Scientist: The target is a carboxypeptidase regulatory-like domain-containing protein from Flavobacteriaceae, or possibly one domain of it. How does the starting 63-residue minibinder sit on it?

Target: MMKKLILLLCLALVSCDFNDGSNDDDLVCTAQFVYGLVVTVKDASTGEDLEGVTITAIDGEYEETLMESGPGPVVYLGAGERPGNYTLTIQKEGFQTIVSTFINVTADVCHVVPQELSFNLQPN

Starting design: QQQQLINLIWYLFLKSRKAAEELYEQLRQAGLADSPEFERIFRQMMEAHERRERRLRAARKQQ

Folding the sequences together gives this model.
Amino acid sequence: MMKKLILLLCLALVSCDFNDGSNDDDLVCTAQFVYGLVVTVKDASTGEDLEGVTITAIDGEYEETLMESGPGPVVYLGAGERPGNYTLTIQKEGFQTIVSTFINVTADVCHVVPQELSFNLQPN
Amino acid sequence: QQQQLINLIWYLFLKSRKAAEELYEQLRQAGLADSPEFERIFRQMMEAHERRERRLRAARKQQ
Repeated sequence: MMKKLILLLCLALVSCDFNDGSNDDDLVCTAQFVYGLVVTVKDASTGEDLEGVTITAIDGEYEETLMESGPGPVVYLGAGERPGNYTLTIQKEGFQTIVSTFINVTADVCHVVPQELSFNLQPN
Repeated sequence: QQQQLINLIWYLFLKSRKAAEELYEQLRQAGLADSPEFERIFRQMMEAHERRERRLRAARKQQ
């Protein structure tokens, strides 16, 4: 217990010390790692957020599985600082699979522009 | 907590690639960043860092 508390405290202190590090660039950009895909998935029959969903993002030959972030609300995150033209496959046991249309993630000079999306999965 | 670790590593990439790689290795050995998911994010950081470096180099050539 004590070791984990000390480690978390050290990380918090280090995070505070790093807030002012972007001034040498031509532009002032935040040091945040920005996700281009921010996805919510709900059960179409209940309206509740779904955990344990597998979301695969494909951009040509590039493939990644989105990272589940939670607890509630549960969101799925991907395309971190990576612009691209993505297709999502959204799967959960007991539900019908959705394949999305193309989702274009663009970037400005600093970061990707997040695409916030919501999908409803139909139970089988 | 995981997002805070991701932001910290990313901040270090903007300062020193070597420092970011060393922190990632230390976190992995401590069991905090040893998932395939975190490894993929770290690779994305490396690729994004290289894209940013190319952009900044190109902008400076204009002077």

Colleague: Binder helices 1 and 3 form the interface. Their Ile6, Trp10 and Met45 gather around target Phe33, while binder Arg51 and Arg55 hydrogen-bond to the backbone of target loops. All structures and outcomes here are computed, not measured.

Scientist: Call the best design so far the parent sequence, and take residues as the binder's unless marked as the target's. What does p.Leu32Met do?

Colleague: The prediction is essentially unchanged, so the parent sequence stays. Leu32 lies in a loop without lasting target contact, and the methionine design cannot be placed reliably.

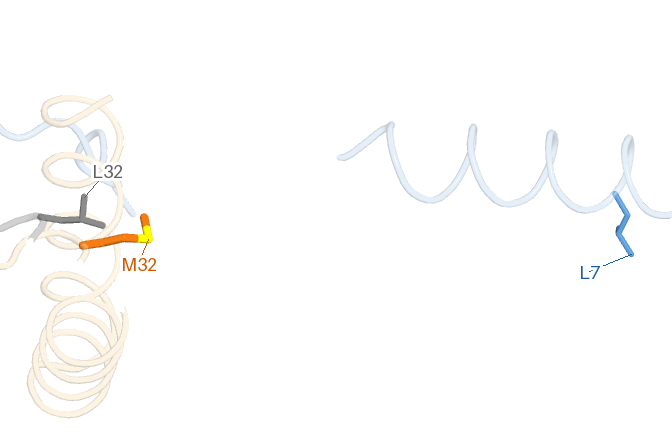
Replacement p.Leu32Met near target Leu7, with the old side chain gray, the new one orange and target residues blue. Only one of the repeated predictions is pictured each time, with dashes for its possible hydrogen bonds; only those that persist from model to model count as bonds in the text.

Scientist: What about p.Leu14Gln, p.Gln44Met and p.Arg51Lys together?

Colleague: That design comes out ahead and becomes the parent sequence. The binder shifts, and position 14 in helix 1 leaves target Ala31. In helix 3, Met44 trades hydrogen bonds to target Tyr62 and Glu64 for hydrophobic contact with target Phe33 and Met67. Lys51 bonds to the target backbone at Pro83 instead of Glu81 and forms a salt bridge with target Asp59. No replacement can be credited alone here.

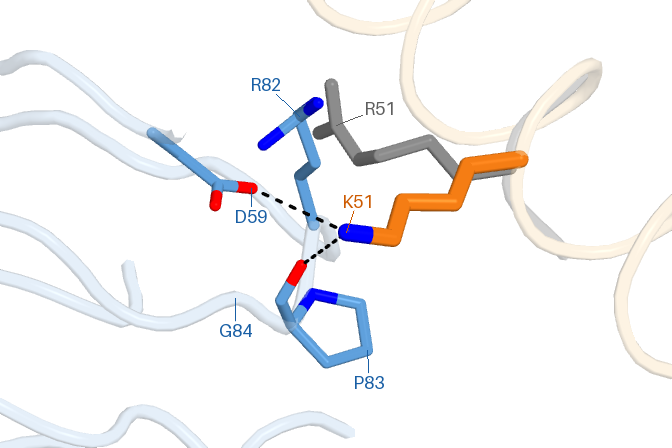
Replacement p.Arg51Lys with target Asp59, Arg82 and Pro83.

Scientist: And p.Leu56Lys, in helix 3?

Colleague: It comes out level and is not kept. Neither side chain steadily touches the target.

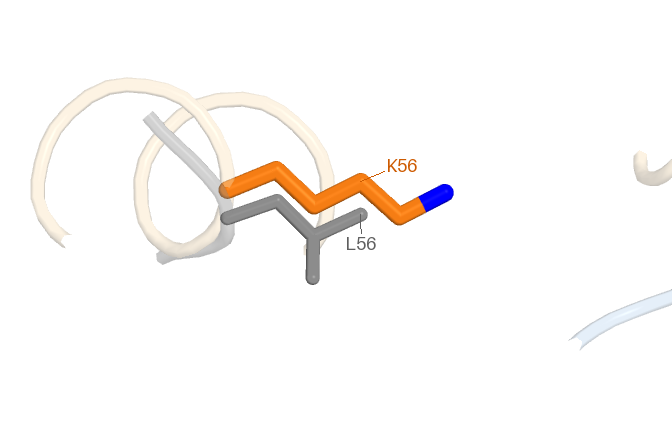
Replacement p.Leu56Lys, with no target residue close enough to draw.

Scientist: How does p.Ala48Trp fare?

Colleague: It is predicted to destabilize the complex greatly. Ala48, in helix 3, rests against target Glu81 and Arg82. The tryptophan design has no dependable placement, perhaps for lack of room.

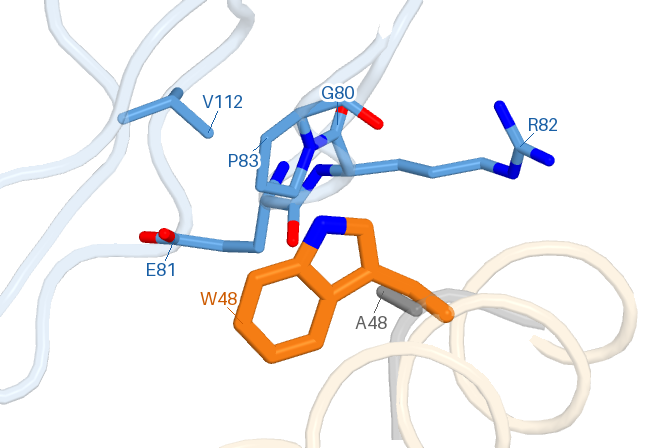
Replacement p.Ala48Trp with target Gly80, Glu81, Arg82 and Pro83.

Scientist: And p.Ala48Leu?

Colleague: It also falls far behind in the prediction, so alanine stays. The placement is again uncertain, but two larger side chains faring badly suggests a tight fit against this target loop.

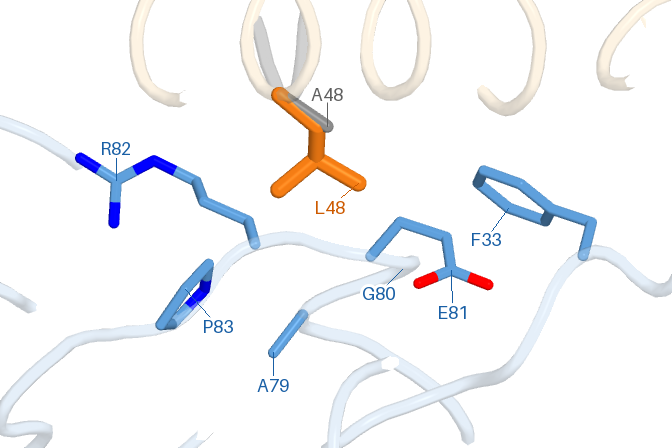
Replacement p.Ala48Leu with target Phe33, Glu81 and Arg82.

Scientist: What about p.Ile6Met, in helix 1?

Colleague: It is expected to hurt. Branched isoleucine may fit target Phe33 better than flexible methionine, though the new contacts are too uncertain to tell.

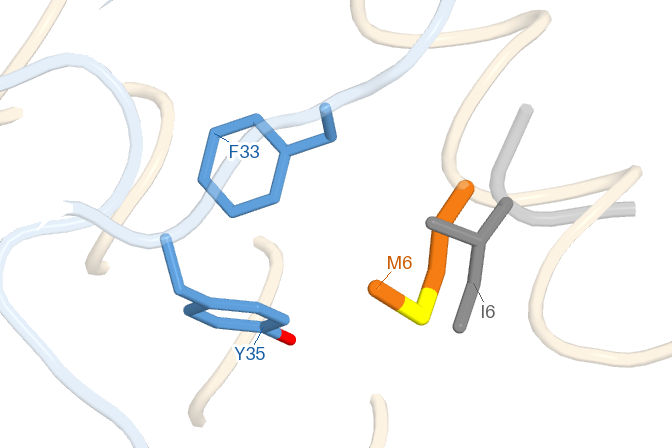
Replacement p.Ile6Met with target Phe33 and Tyr35.

Scientist: And p.Arg40His, in helix 3?

Colleague: It is predicted to improve binding and joins the parent sequence. Both residues touch target Met67 and hydrogen-bond to the backbone of target Thr65. Met44 gains contact with target Gly78, but the contacts at position 40 don't explain the gain.

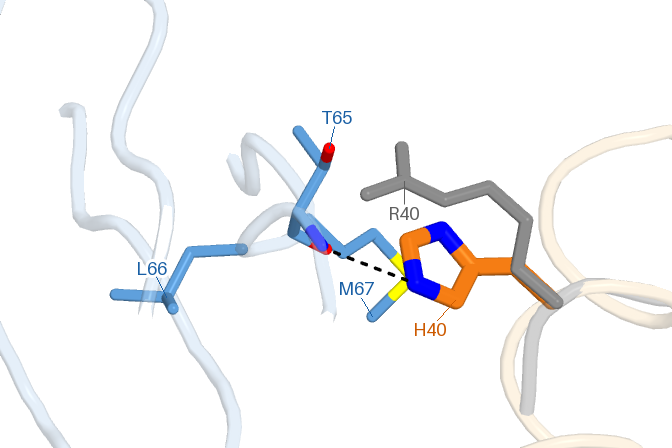
Replacement p.Arg40His with target Thr65, Leu66 and Met67.

Scientist: What happens with p.His40Arg, p.Lys51Arg and p.Leu56Lys?

Colleague: The design comes out behind and is dropped. As the binder shifts, position 40 loses its bond to target Thr65, position 51 loses its salt bridge to target Asp59, and Lys56 only grazes target Asp25. Undoing the favorable histidine may account for some of the loss.

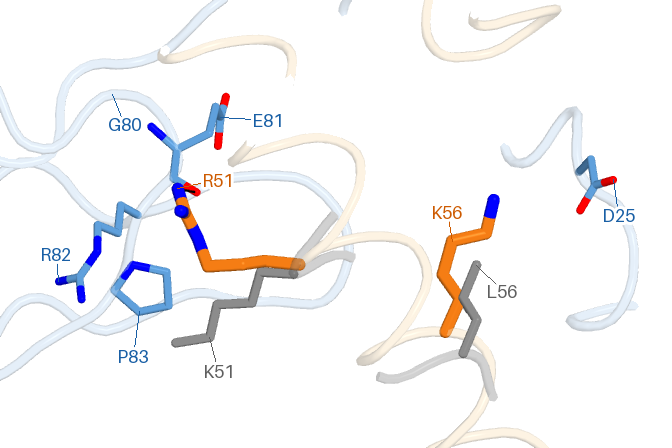
Replacements p.Lys51Arg and p.Leu56Lys with target Asp25, Glu81 and Arg82.

Scientist: How about p.Asn7Trp with p.Glu37Tyr?

Colleague: They are predicted to impair binding severely. Asn7, in helix 1, touches target Ala31 and Gln32 and bonds to the backbone of target Phe33, while Glu37, in helix 3, meets target Met67. No trustworthy arrangement emerges with the two aromatics, and either could be responsible.

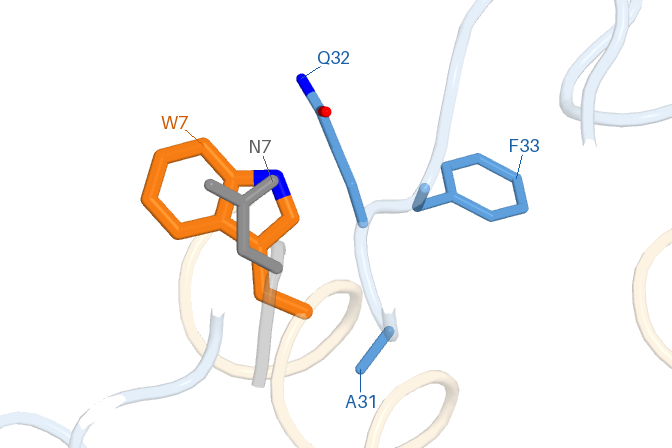
Replacement p.Asn7Trp with target Ala31, Gln32 and Phe33.

Scientist: And p.Leu32Met with p.Met44Gln?

Colleague: That pair is expected to hurt badly. Position 44 exchanges packing against target Phe33, Tyr35 and Gly78 for a hydrogen bond to target Glu64, and the binder moves. Since Met32 makes no lasting contact and is neutral alone, losing the hydrophobic Met44 is the likelier cause.

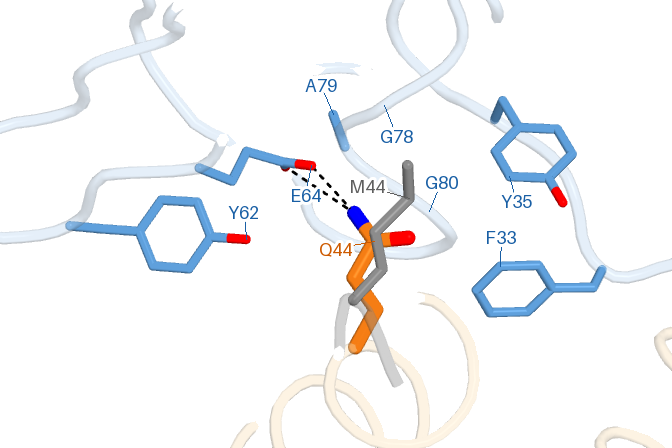
Replacement p.Met44Gln with target Phe33, Tyr35, Glu64 and Gly78.

Scientist: What do p.Ala48Gly and p.Leu56Lys do?

Colleague: They are predicted to stabilize the complex, and both enter the parent sequence. Gly48 only brushes target Gly80 and Glu81, and Lys56 now lies against target Val109. The binder resettles, with Gln14 bonding to the backbone of target Cys29, His40 switching to target Glu64, and Lys51 losing its salt bridge. Removing alanine's methyl group may allow this seating, though glycine is not tested alone.

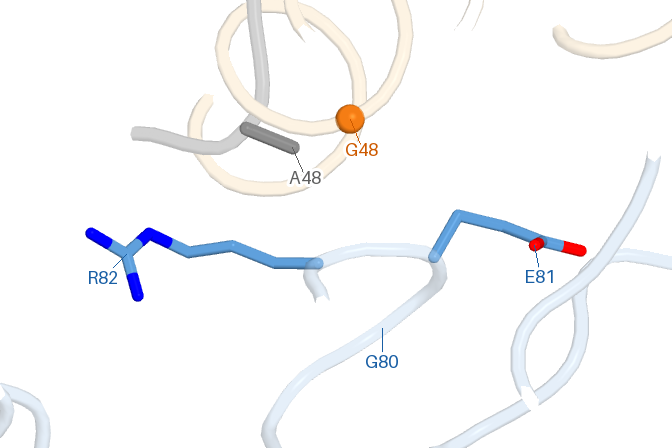
Replacement p.Ala48Gly with target Gly80, Glu81 and Arg82.

Scientist: And p.Lys51Arg by itself?

Colleague: It is expected to help and is carried forward. Both residues lie against target Arg82 despite the shared positive charge, and Met44 actually loses some packing, so the contacts leave the gain unexplained.

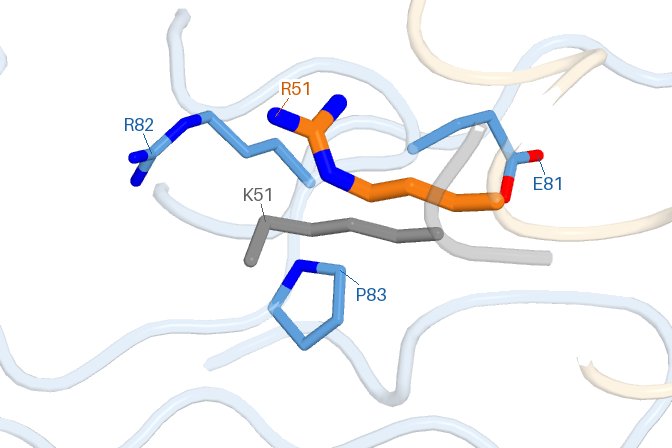
Replacement p.Lys51Arg with target Glu81, Arg82 and Pro83.

Scientist: What about p.Ile6Met with p.Trp10Tyr?

Colleague: The design comes out far behind. Both helix 1 residues still reach target Phe33, but Tyr10 lacks tryptophan's hydrogen bond to the backbone of target Gln32, and Gln14 lets go of target Cys29. Met6 is unfavorable alone, so tyrosine's share is unclear.

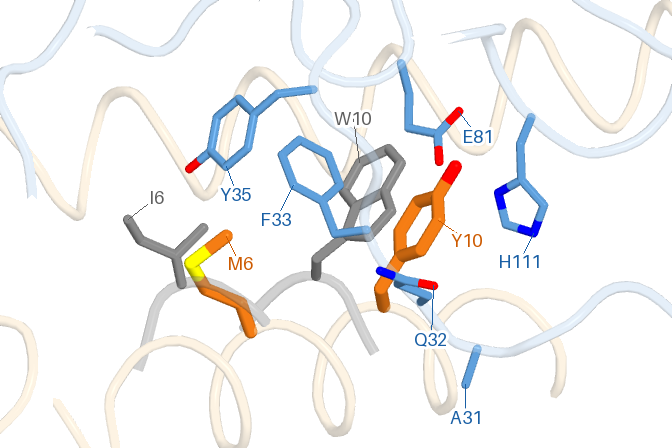
Replacements p.Trp10Tyr and p.Ile6Met with target Gln32, Phe33, Tyr35 and Glu81.

Scientist: How does p.Arg55Tyr fare?

Colleague: It is predicted to destabilize the complex sharply. Arg55, in helix 3, touches target Ala107 and bonds to the backbone of target Asp108 and Val109. Tyrosine merely skims target Pro83 as the binder shifts, probably because it cannot replace arginine's several hydrogen-bond donors.

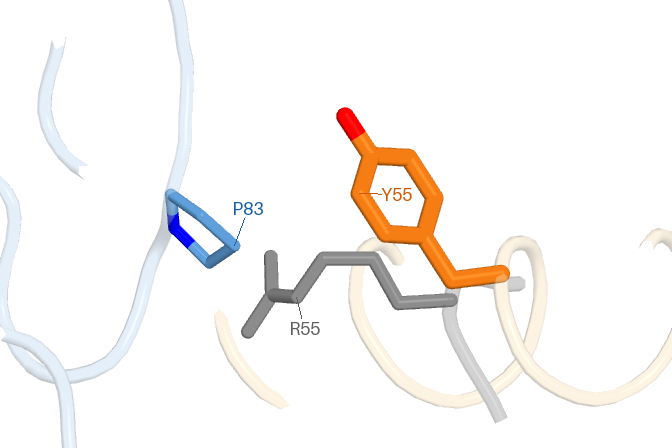
Replacement p.Arg55Tyr with target Pro83.

Scientist: And p.Arg51Gln?

Colleague: It is predicted to impair binding greatly. Glutamine still meets target Arg82, without the like charge, but the binder shifts and Trp10 and Gln14 lose their bonds to the target backbone.

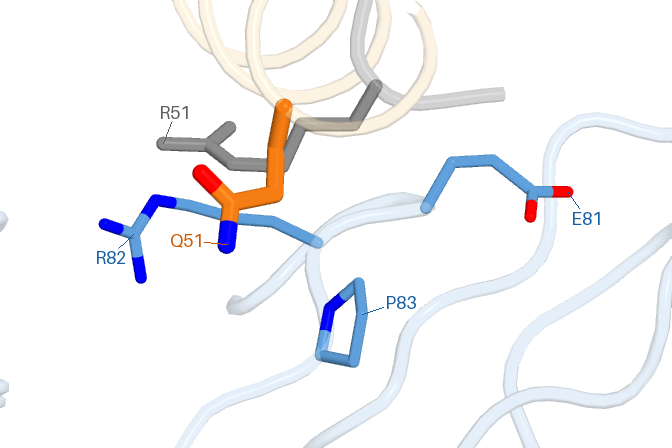
Replacement p.Arg51Gln with target Glu81, Arg82 and Pro83.

Scientist: What about p.Arg51Glu with p.Ala59Leu?

Colleague: They roughly tie with the parent sequence, which stays. Glu51 forms a salt bridge with target Arg82, while position 59, late in helix 3, loses a faint contact with target Val109. The same backbone bonds disappear as with glutamine, so the salt bridge may compensate, although Leu59 could contribute.

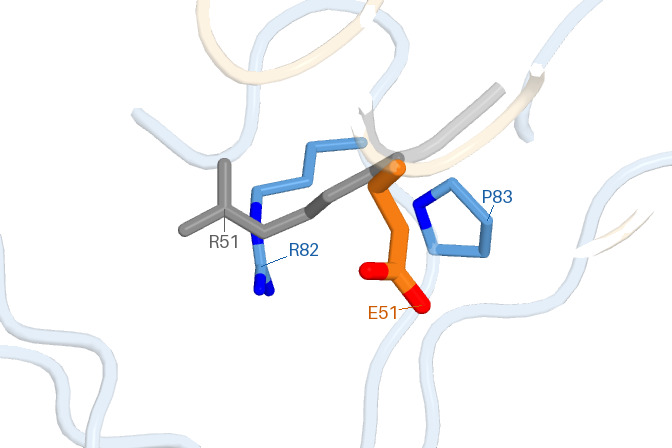
Replacement p.Arg51Glu with target Arg82 and Pro83.

Scientist: And p.Tyr11Met, in helix 1?

Colleague: Predicted binding hardly changes, and tyrosine is retained. Either residue covers target Ala31, suggesting that this contact needs no ring.

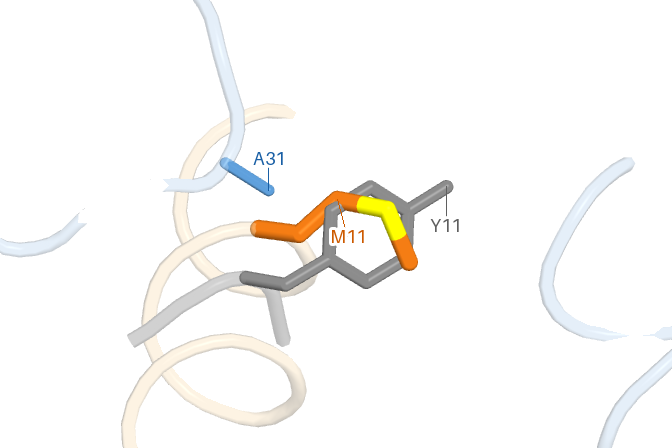
Replacement p.Tyr11Met with target Ala31.

Scientist: What do p.Ile6Trp, p.Arg51Ile and p.Arg52Leu do?

Colleague: Together they are expected to hurt greatly. In the parent sequence, Ile6 meets target Phe33, Arg51 meets target Arg82, and neighboring Arg52 lies against target Cys29 and Cys110. The new design cannot be positioned with confidence, and the three effects cannot be separated.

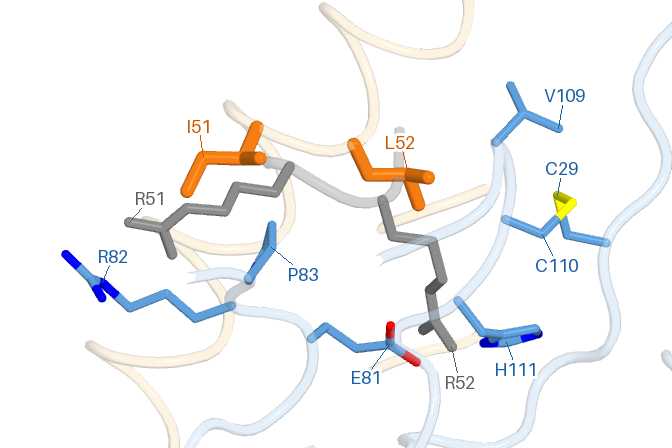
Replacements p.Arg52Leu and p.Arg51Ile with target Cys29, Arg82 and Cys110.

Scientist: Which design is best overall?

Colleague: The one carrying p.Leu14Gln, p.Arg40His, p.Gln44Met, p.Ala48Gly and p.Leu56Lys, with the original Arg51. It comes out far ahead of the start, with a confidently predicted interface.

Final design: QQQQLINLIWYLFQKSRKAAEELYEQLRQAGLADSPEFEHIFRMMMEGHERRERRKRAARKQQ

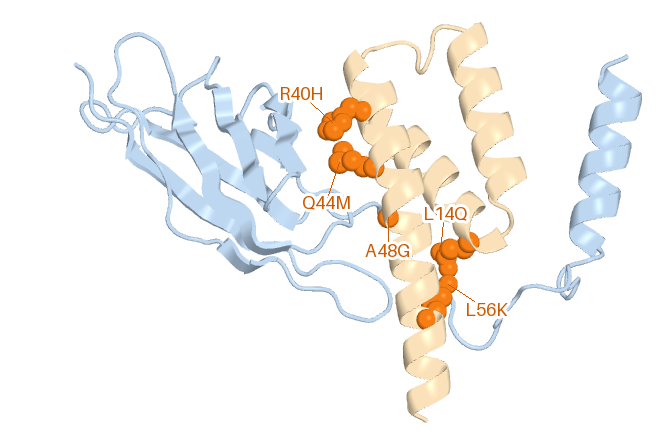
The final complex, with the target pale blue, the binder pale orange and side chains differing from the start as orange spheres.

Scientist: So what does this target want from a binder?

Colleague: The predictions favor a hydrophobic cluster around target Phe33, made of Ile6, Trp10, Ile41, Met44 and Met45. Around it they favor side chains that hydrogen-bond to target loop backbone, namely Asn7, Trp10, Gln14 and Arg55. Histidine is preferred to arginine at 40, and a tiny residue suits 48, best as glycine paired with Lys56. In that setting arginine suits 51, with glutamate comparable alongside Leu59. Position 11 tolerates methionine. The predictions argue against bulk at 48, methionine at 6, glutamine at 51, tyrosine at 55 and probably glutamine at 44.